Fructoselysine-6-P-deglycase, a bacterial enzyme, presents a long, largely helical surface on which aromatic and aliphatic side chains lie beside charged ones. A binder must cover the nonpolar patches without stranding polar groups away from water. The candidate here is a 68-residue minibinder.

Target sequence: MRSVIWYAPGKKKGRQLGELASQWPMIYTVAAGPLRPLGYKEGIVTLMEFTWTHGCVIESGEFRHGPLEIVEPGVPFLFLLGNDESRHTTERAINFVKQRTDNVIVIDYAEISQGLHPWLAPFLMFVPMEWLCYYLSIYKDHNPDERRYYGGLVEY

Starting binder sequence: MFFDFLDLIFESFVRYARFLRRRYPGGSREIDMALRLFAFIMSFFRRIFRRHRSSSSSGDWKDFLLDD

The two are predicted to dock like this:
């Protein structure tokens, strides 16, 4: 029973969030600490390659050094909220953004950690993010295996 | 090509696990659990995407995943 439950919440949640995000013209992904590399991998590489969605990645600790200026109604944000020492920087950005736009997704490691150390966040946060991106592509009617250039289809 | 992307992701997580073993020496069991979970999930996604690829050139790619 319990060994199967974590798959279901990850997939189901990812489908709900992917459907929501499919309506967005682009996504700002915000992350800090051990989630910074995952933020780039998912918010740039996966998002652009699999769903052909424009994306940008912002480090939570740097949010107030320029990025905060582009926040306005309708601007969409995806927060990867860790449970390590950097959590407060991401929480600060979330609190600022939620007051100014409704287009916000927060994936909180504290809700899925299953007691694992905060530095293991990338291993568990990967699951809902992959489902999110996969379903996002489906709701955009885009085949995530389709390529224009990658894989030697054109010279680079 | 798609499997190349999954391989790059896997390599990144293996490198991160190696880093964590040095940084978090008392957490070897937790790191092993996280790696086993990750490997299982990656195997699951590889299976789904392999089936997806085999049908995606025909235009039926959505049917495999929406008919769970």
């Amino acid at each position: 029973m319990r060994s199967v439950i974590w798959y279901a919440p990850g997939k189901k949640k990812g489908r709900q969030l992917g459907e929501l995000a499919s309506q967005w013209p682009m996504i700002y992904t915000v992350a800090a600490g051990p989630l910074r590399p995952l933020g780039y991998k998912e918010g740039i590489v996966t998002l652009m390659e699999f769903t052909w969605t424009h994306g940008c990645v912002i480090e939570s600790g740097e949010f107030r050094h320029g990025p905060l200026e582009i926040v306005e109604p309708g601007v969409p944000f995806l927060f990867l909220l860790g449970n390590d020492e950097s959590r407060h920087t991401t929480e600060r950005a979330i609190n600022f953004v939620k007051q100014r736009t409704d287009n916000v997704i927060v994936i909180d490691y504290a809700e899925i950690s299953q007691g694992l150390h905060p530095w293991l966040a990338p291993f568990l946060m990967f699951v809902p993010m992959e489902w999110l991106c996969y379903y996002l592509s489906i709701y955009k009617d885009h085949n995530p295996d389709e390529r224009r250039y990658y894989g030697g289809l054109v010279e680079y | 090509m798609f499997f190349d992307f999954l391989d790059l992701i896997f390599e990144s997580f293996v490198r991160y696990a190696r880093f964590l073993r040095r940084r978090y020496p008392g957490g070897s069991r937790e790191i092993d659990m996280a790696l086993r979970l990750f490997a299982f999930i990656m195997s699951f996604f590889r299976r789904i995407f392999r089936r997806h690829r085999s049908s995606s050139s025909s235009g039926d790619w959505k049917d495999f995943l929406l008919d769970d």

All structures and outcomes come from computed models of the complex, and none is measured. Each mutant carries edits to the template, the best binder so far.

## Mutant 1

Phe2Leu + Arg23Met + Lys62Leu replaces binder residues that touch target Phe50, Trp119 and Asp141, respectively. The combination is computed to be unfavorable. No reliable pose emerges, though losing the salt bridge to Asp141 may contribute.

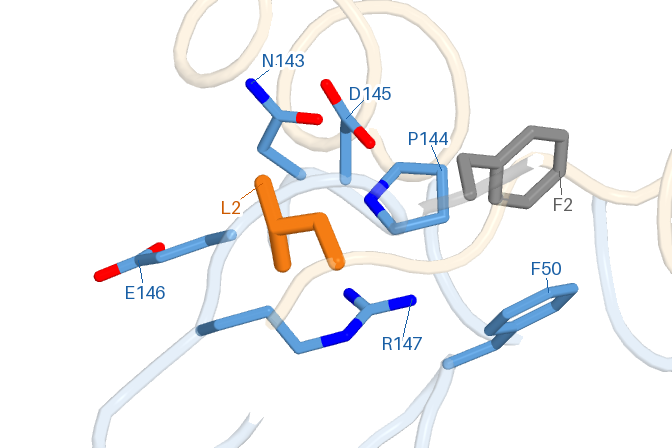
Phe2Leu, overlaid on the earlier pose near target Phe50 and Asp145, with the old side chain gray, the new orange and target residues blue. Each close-up shows one of several predicted models, with close polar atoms joined by dashes; the discussion ignores those that don't recur across predictions.

## Mutant 2

Phe2Ile alone alters the loop residue resting on target Phe50. It is computed to be favorable and enters the template. Isoleucine keeps that contact, while binder His52 gains target Tyr134; these shifts do not clearly explain the benefit.

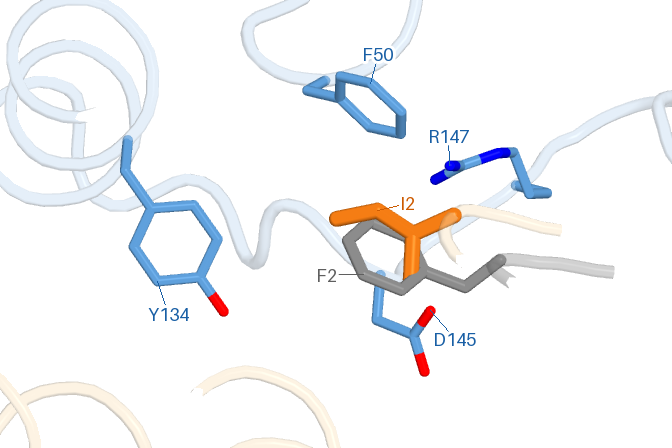
Phe2Ile beside target Phe50 and Tyr134.

## Mutant 3

Phe45Met changes a ring in the binder's second helix that lies against target Phe126, Glu130 and Trp131. The edit is computed to be unfavorable, and the pose becomes uncertain. A flexible chain probably fills this space less well.

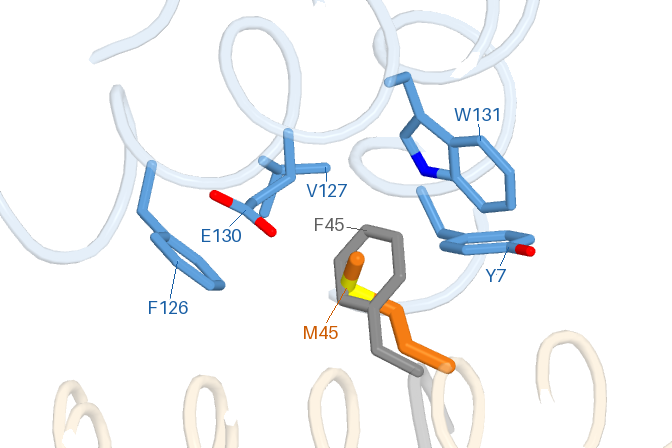
Phe45Met among target Phe126, Glu130 and Trp131.

## Mutant 4

In Asp4Gln + Tyr16Met + Leu66Tyr, Asp4 and Leu66 only graze the target, whereas Tyr16 contacts target Pro122 and Phe123 and hydrogen-bonds to the Trp119 backbone. The set is computed to be strongly unfavorable, with no dependable placement. Loss of Tyr16 is the likeliest cause, although it is not isolated here.

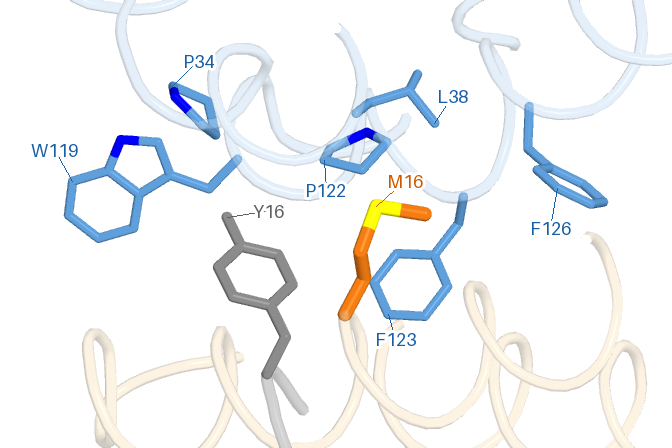
Tyr16Met, overlaid on the earlier pose near target Trp119, Pro122 and Phe123.

## Mutant 5

Phe5Val + Arg23Trp + Arg53Lys involves packing against target Val45 and Phe50, a glancing contact with Trp119 and a salt bridge to Asp145. The result is computed to be neutral, so the template stands. Val5 shifts to target Thr46 and Glu49, Trp23 stays peripheral, and Lys53 preserves the bridge, plausibly leaving little net change.

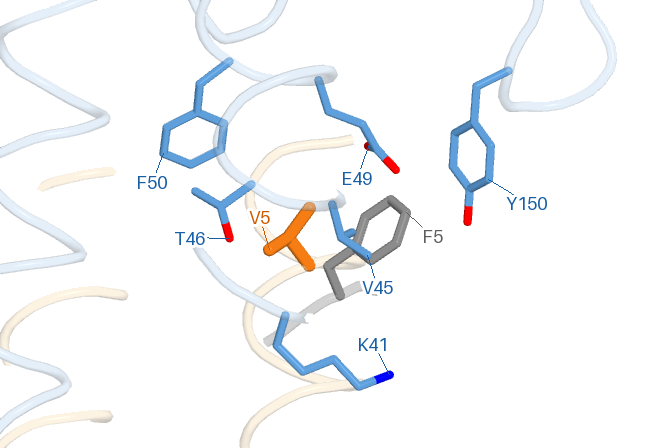
Phe5Val near target Val45, Thr46, Glu49 and Phe50.

## Mutant 6

Trp61Leu shrinks a third-helix residue covering target Ile138 and Asp141 through Asn143. Computed to be neutral, it is not retained. Leucine meets target Pro144 instead, suggesting that the large ring is dispensable.

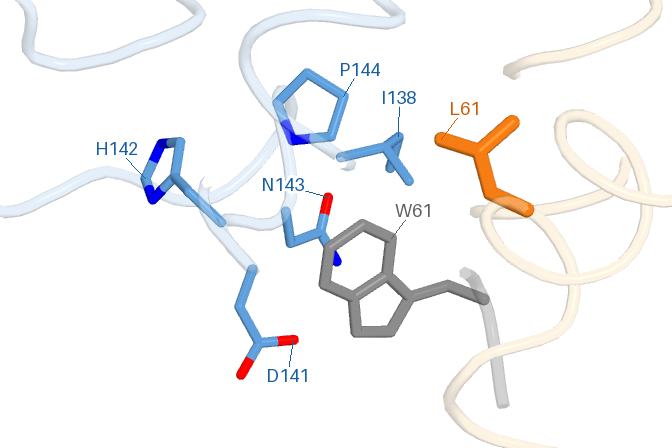
Trp61Leu beside target Ile138, His142 and Pro144.

## Mutant 7

Asp4Asn + Phe45Trp + Lys62Arg alters a marginal contact with target Tyr150, the ring against Phe126, Glu130 and Trp131, and the bridge to Asp141. Together they are computed to be unfavorable. The binding geometry is unresolved, but tryptophan may be too bulky at position 45.

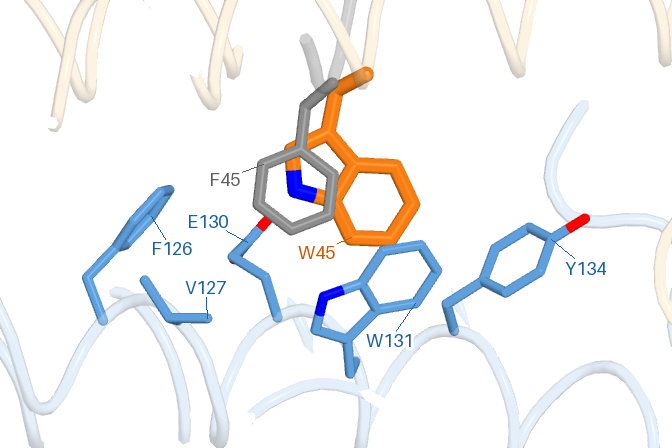
Phe45Trp among target Phe126, Glu130 and Trp131.

## Mutant 8

Ile2Leu + Leu20Arg + Leu35Val changes the partners of target Phe50, Trp119 and Phe123. This mutant is computed to be strongly unfavorable and cannot be placed reliably. Adding charge at one nonpolar contact while shortening another could disrupt packing.

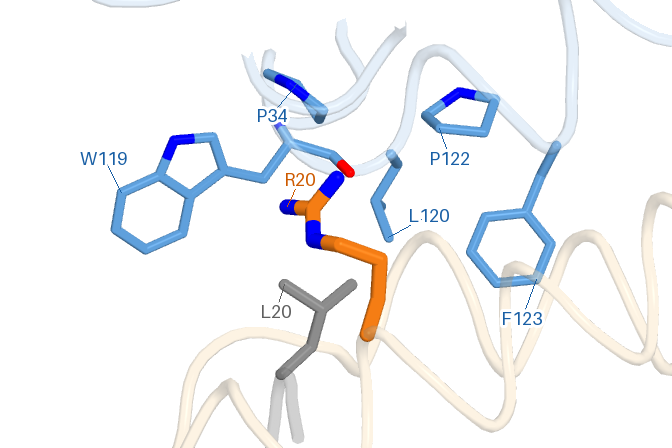
Leu20Arg, overlaid on the earlier pose near target Trp119.

## Mutant 9

In Ile2Tyr + Glu30Ala + Ile41Leu, Ile2 touches target Phe50, Glu30 engages target Leu116 and the His117 backbone, and Ile41 meets target Phe126 and Val127. The effect is computed to be unfavorable. Without a trustworthy pose, the loss of Glu30's hydrogen bond is only one possible reason.

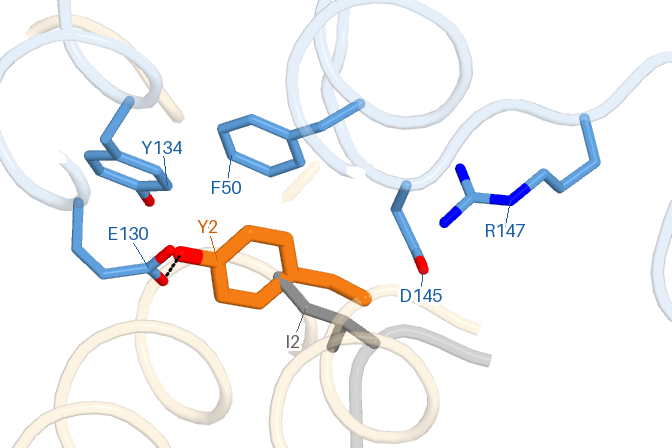
Ile2Tyr near target Phe50 and Arg147.

## Mutant 10

Met1Trp enlarges a terminal residue that brushes target Asp145, Arg147 and Tyr150. It is computed to be neutral and is set aside. Tryptophan lies against target Glu49, Phe50, Arg147 and Tyr150, but losses elsewhere, including binder Asp68's salt bridge to target Lys11, may offset this.

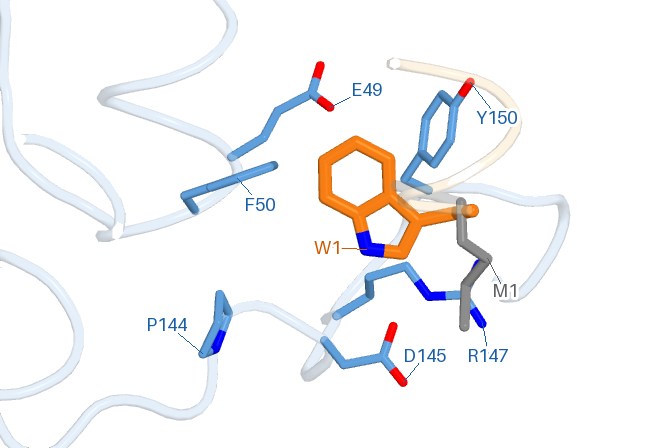
Met1Trp among target Glu49, Phe50, Arg147 and Tyr150.

## Mutant 11

Tyr24Arg + Ala34Val + Phe40Tyr affects a loop contact with target His117 and Trp119, a methyl group against Leu120 and Phe123, and a contact with Ser3. The trio is computed to be strongly unfavorable. No clear pose results; valine may crowd its neighbors, or the loop may need its ring.

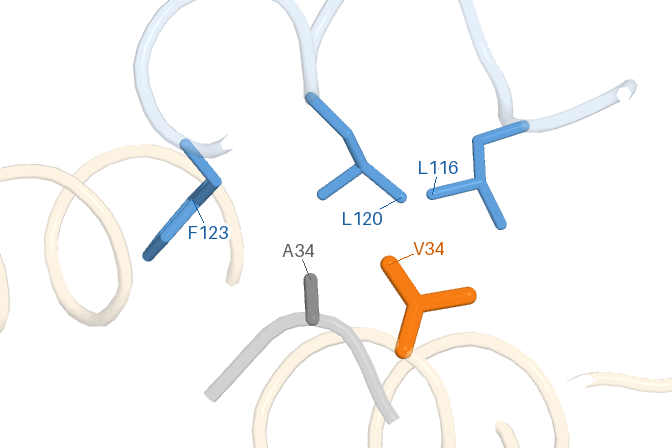
Ala34Val, overlaid on the earlier pose near target Leu120 and Phe123.

## Mutant 12

Tyr24Pro + Met33His + Ala34Gly revisits two of those positions and includes Met33, which touches target Leu116. It too is computed to be strongly unfavorable, leaving the placement in doubt. Proline removes the loop's ring, histidine adds polarity and glycine can loosen a helix, so any could contribute.

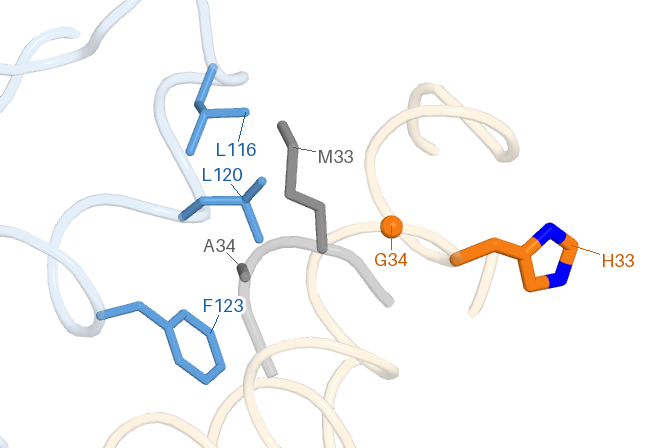
Ala34Gly + Met33His, overlaid on the earlier pose near target Leu116, Leu120 and Phe123.

## Mutant 13

His52Phe replaces a second-helix residue that hydrogen-bonds to target Tyr134 and Asn143 and rests against Tyr134 and Pro144. The edit is computed to be strongly favorable and joins the template. Phenylalanine nestles among target Tyr134, Ile138 and Pro144, with a backbone hydrogen bond to Asn143, and binder Phe45 gains packing and a backbone hydrogen bond with Tyr134. This patch apparently prefers a larger nonpolar ring to histidine's polar one.

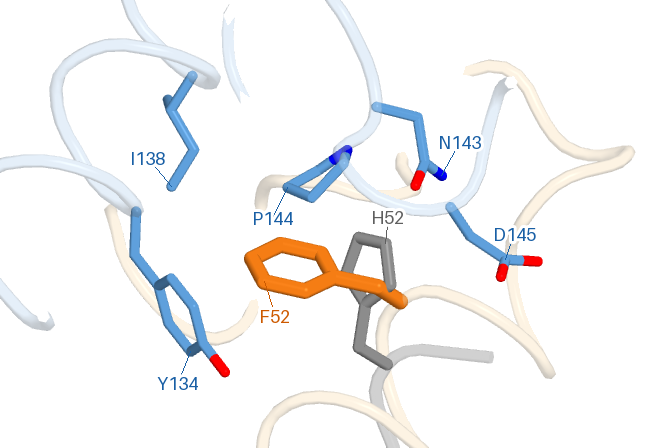
His52Phe among target Tyr134, Ile138, Asn143 and Pro144.

## Mutant 14

Phe5Val + Ile9Tyr + Tyr24Pro changes first-helix contacts with target Val45, Phe50 and Phe126, and the loop contact with His117 and Trp119. The outcome is computed to be strongly unfavorable. Val5 keeps only target Val45, Tyr9 adds target Lys41, and Pro24 has no lasting partner. Since Phe5Val appeared in a neutral mutant, suspicion falls more on the other edits.

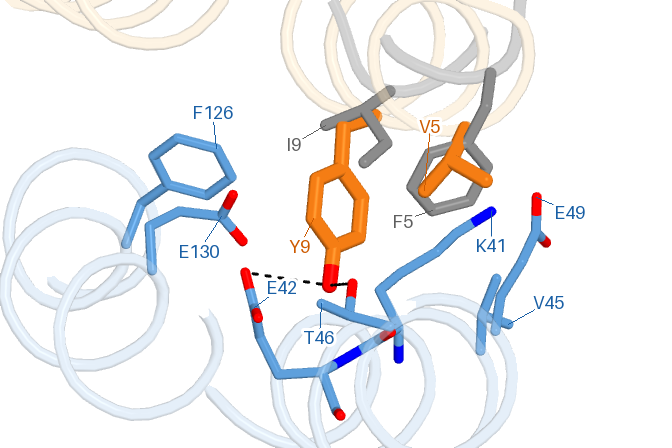
Ile9Tyr + Phe5Val near target Lys41, Val45 and Phe126.

## Mutant 15

Ile48Leu moves the branch point of a side chain lying on target Trp131 and Tyr134. The change is computed to be unfavorable. Both contacts persist, but binder Phe45 loses its backbone hydrogen bond to Tyr134, perhaps reflecting a shift in local packing.

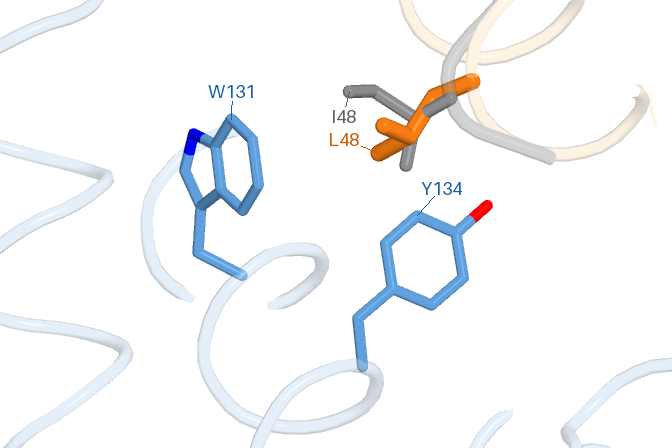
Ile48Leu beside target Trp131 and Tyr134.

## Mutant 16

Phe45Leu removes the ring now contacting target Phe126, Glu130, Trp131 and Tyr134. This is computed to be strongly unfavorable. Leucine loses Trp131 and the hydrogen bond to Tyr134, and binder Phe52 also parts from Tyr134. Taken with methionine and tryptophan, this suggests that both the size and the flatness of phenylalanine matter.

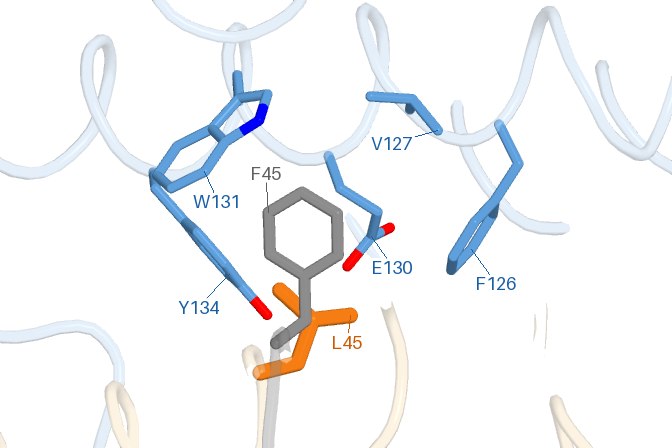
Phe45Leu among target Phe126, Trp131 and Tyr134.

## Mutant 17

In Leu20Met + Phe38Trp + Phe49Leu, Leu20 touches target Trp119, Phe38 covers target Phe123 and Phe126, and Phe49 meets target Phe50, Pro144 and Asp145. The combination is computed to be strongly unfavorable. Met20 and Trp38 keep their partners, while Leu49 trades Pro144 and Asp145 for target Tyr134. Shorter reach at position 49 or extra bulk at 38 could be responsible.

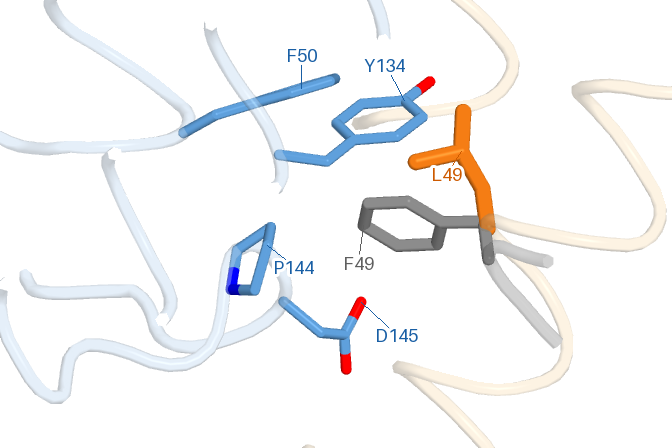
Phe49Leu near target Phe50, Tyr134, Pro144 and Asp145.

## Mutant 18

Tyr16Val alone alters the first-helix residue that bonds to the target's Trp119 backbone and covers Pro122 and Phe123. It is computed to be strongly unfavorable. Valine makes no persistent contact, implying that the site depends on tyrosine's reach, hydroxyl or both, consistent with the earlier mutant carrying methionine.

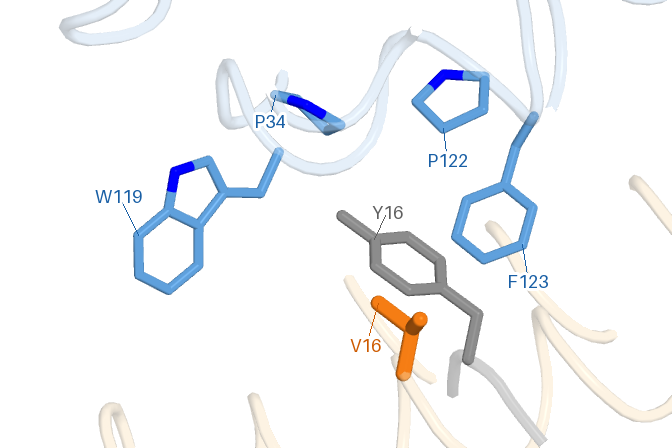
Tyr16Val near target Trp119, Pro122 and Phe123.

## Mutant 19

Phe5Tyr + Ile41Trp + Phe49Tyr changes residues touching, respectively, target Val45 and Phe50; Phe126 and Val127; and Phe50, Pro144 and Asp145. The set is computed to be favorable and becomes the template. Tyr5 hydrogen-bonds to target Glu130 and Tyr134, Tyr49 to target Asp145 and Arg147, and both still contact Phe50. Trp41 touches only Val127. The hydroxyls plausibly satisfy polar groups while preserving ring packing, although no single edit can be credited.

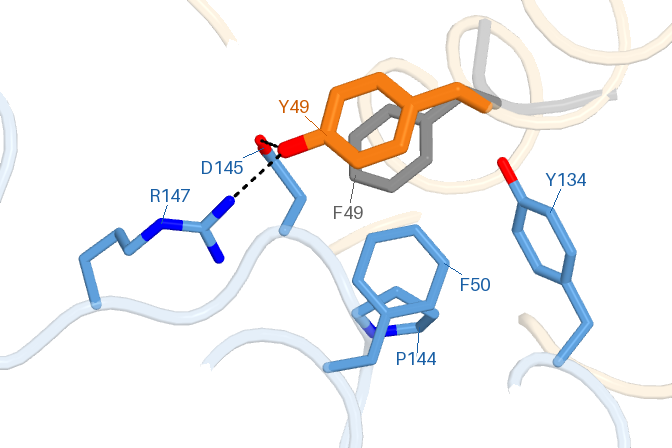
Phe49Tyr among target Phe50, Tyr134, Asp145 and Arg147.

## The resulting design

The best design overall carries Phe2Ile + Phe5Tyr + Ile41Trp + Phe49Tyr + His52Phe. Relative to the start it is computed to be strongly favorable, with a confidently predicted interface.

Final binder sequence: MIFDYLDLIFESFVRYARFLRRRYPGGSREIDMALRLFAFWMSFFRRIYRRFRSSSSSGDWKDFLLDD

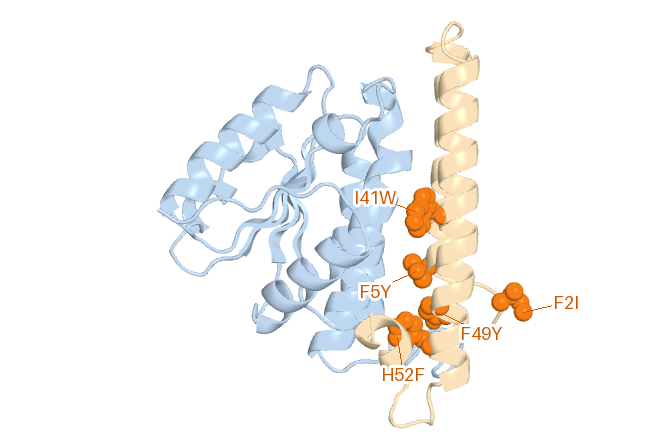
The final complex, with the target pale blue, the binder pale orange and side chains that differ from the start as orange spheres.

The predictions favor a continuous, largely aromatic binder face. Single edits give the clearest support to Tyr16 against target Trp119, Pro122 and Phe123, Phe45 between target Phe126 and Trp131, Ile48 on target Tyr134, and Phe52 among target Tyr134, Ile138 and Pro144. Isoleucine is also preferred to phenylalanine at binder position 2, for unclear reasons. Combined edits suggest, less firmly, tyrosines at positions 5 and 49, where rings border charged target groups, and retention of Leu20, Tyr24 and Ala34.

Binder positions 1 and 61 appear more tolerant. The predictions disfavor aliphatic replacements for the rings at 16 and 45, and possibly charge at 20, loss of the ring at 24 or 49, and a change of size at 34.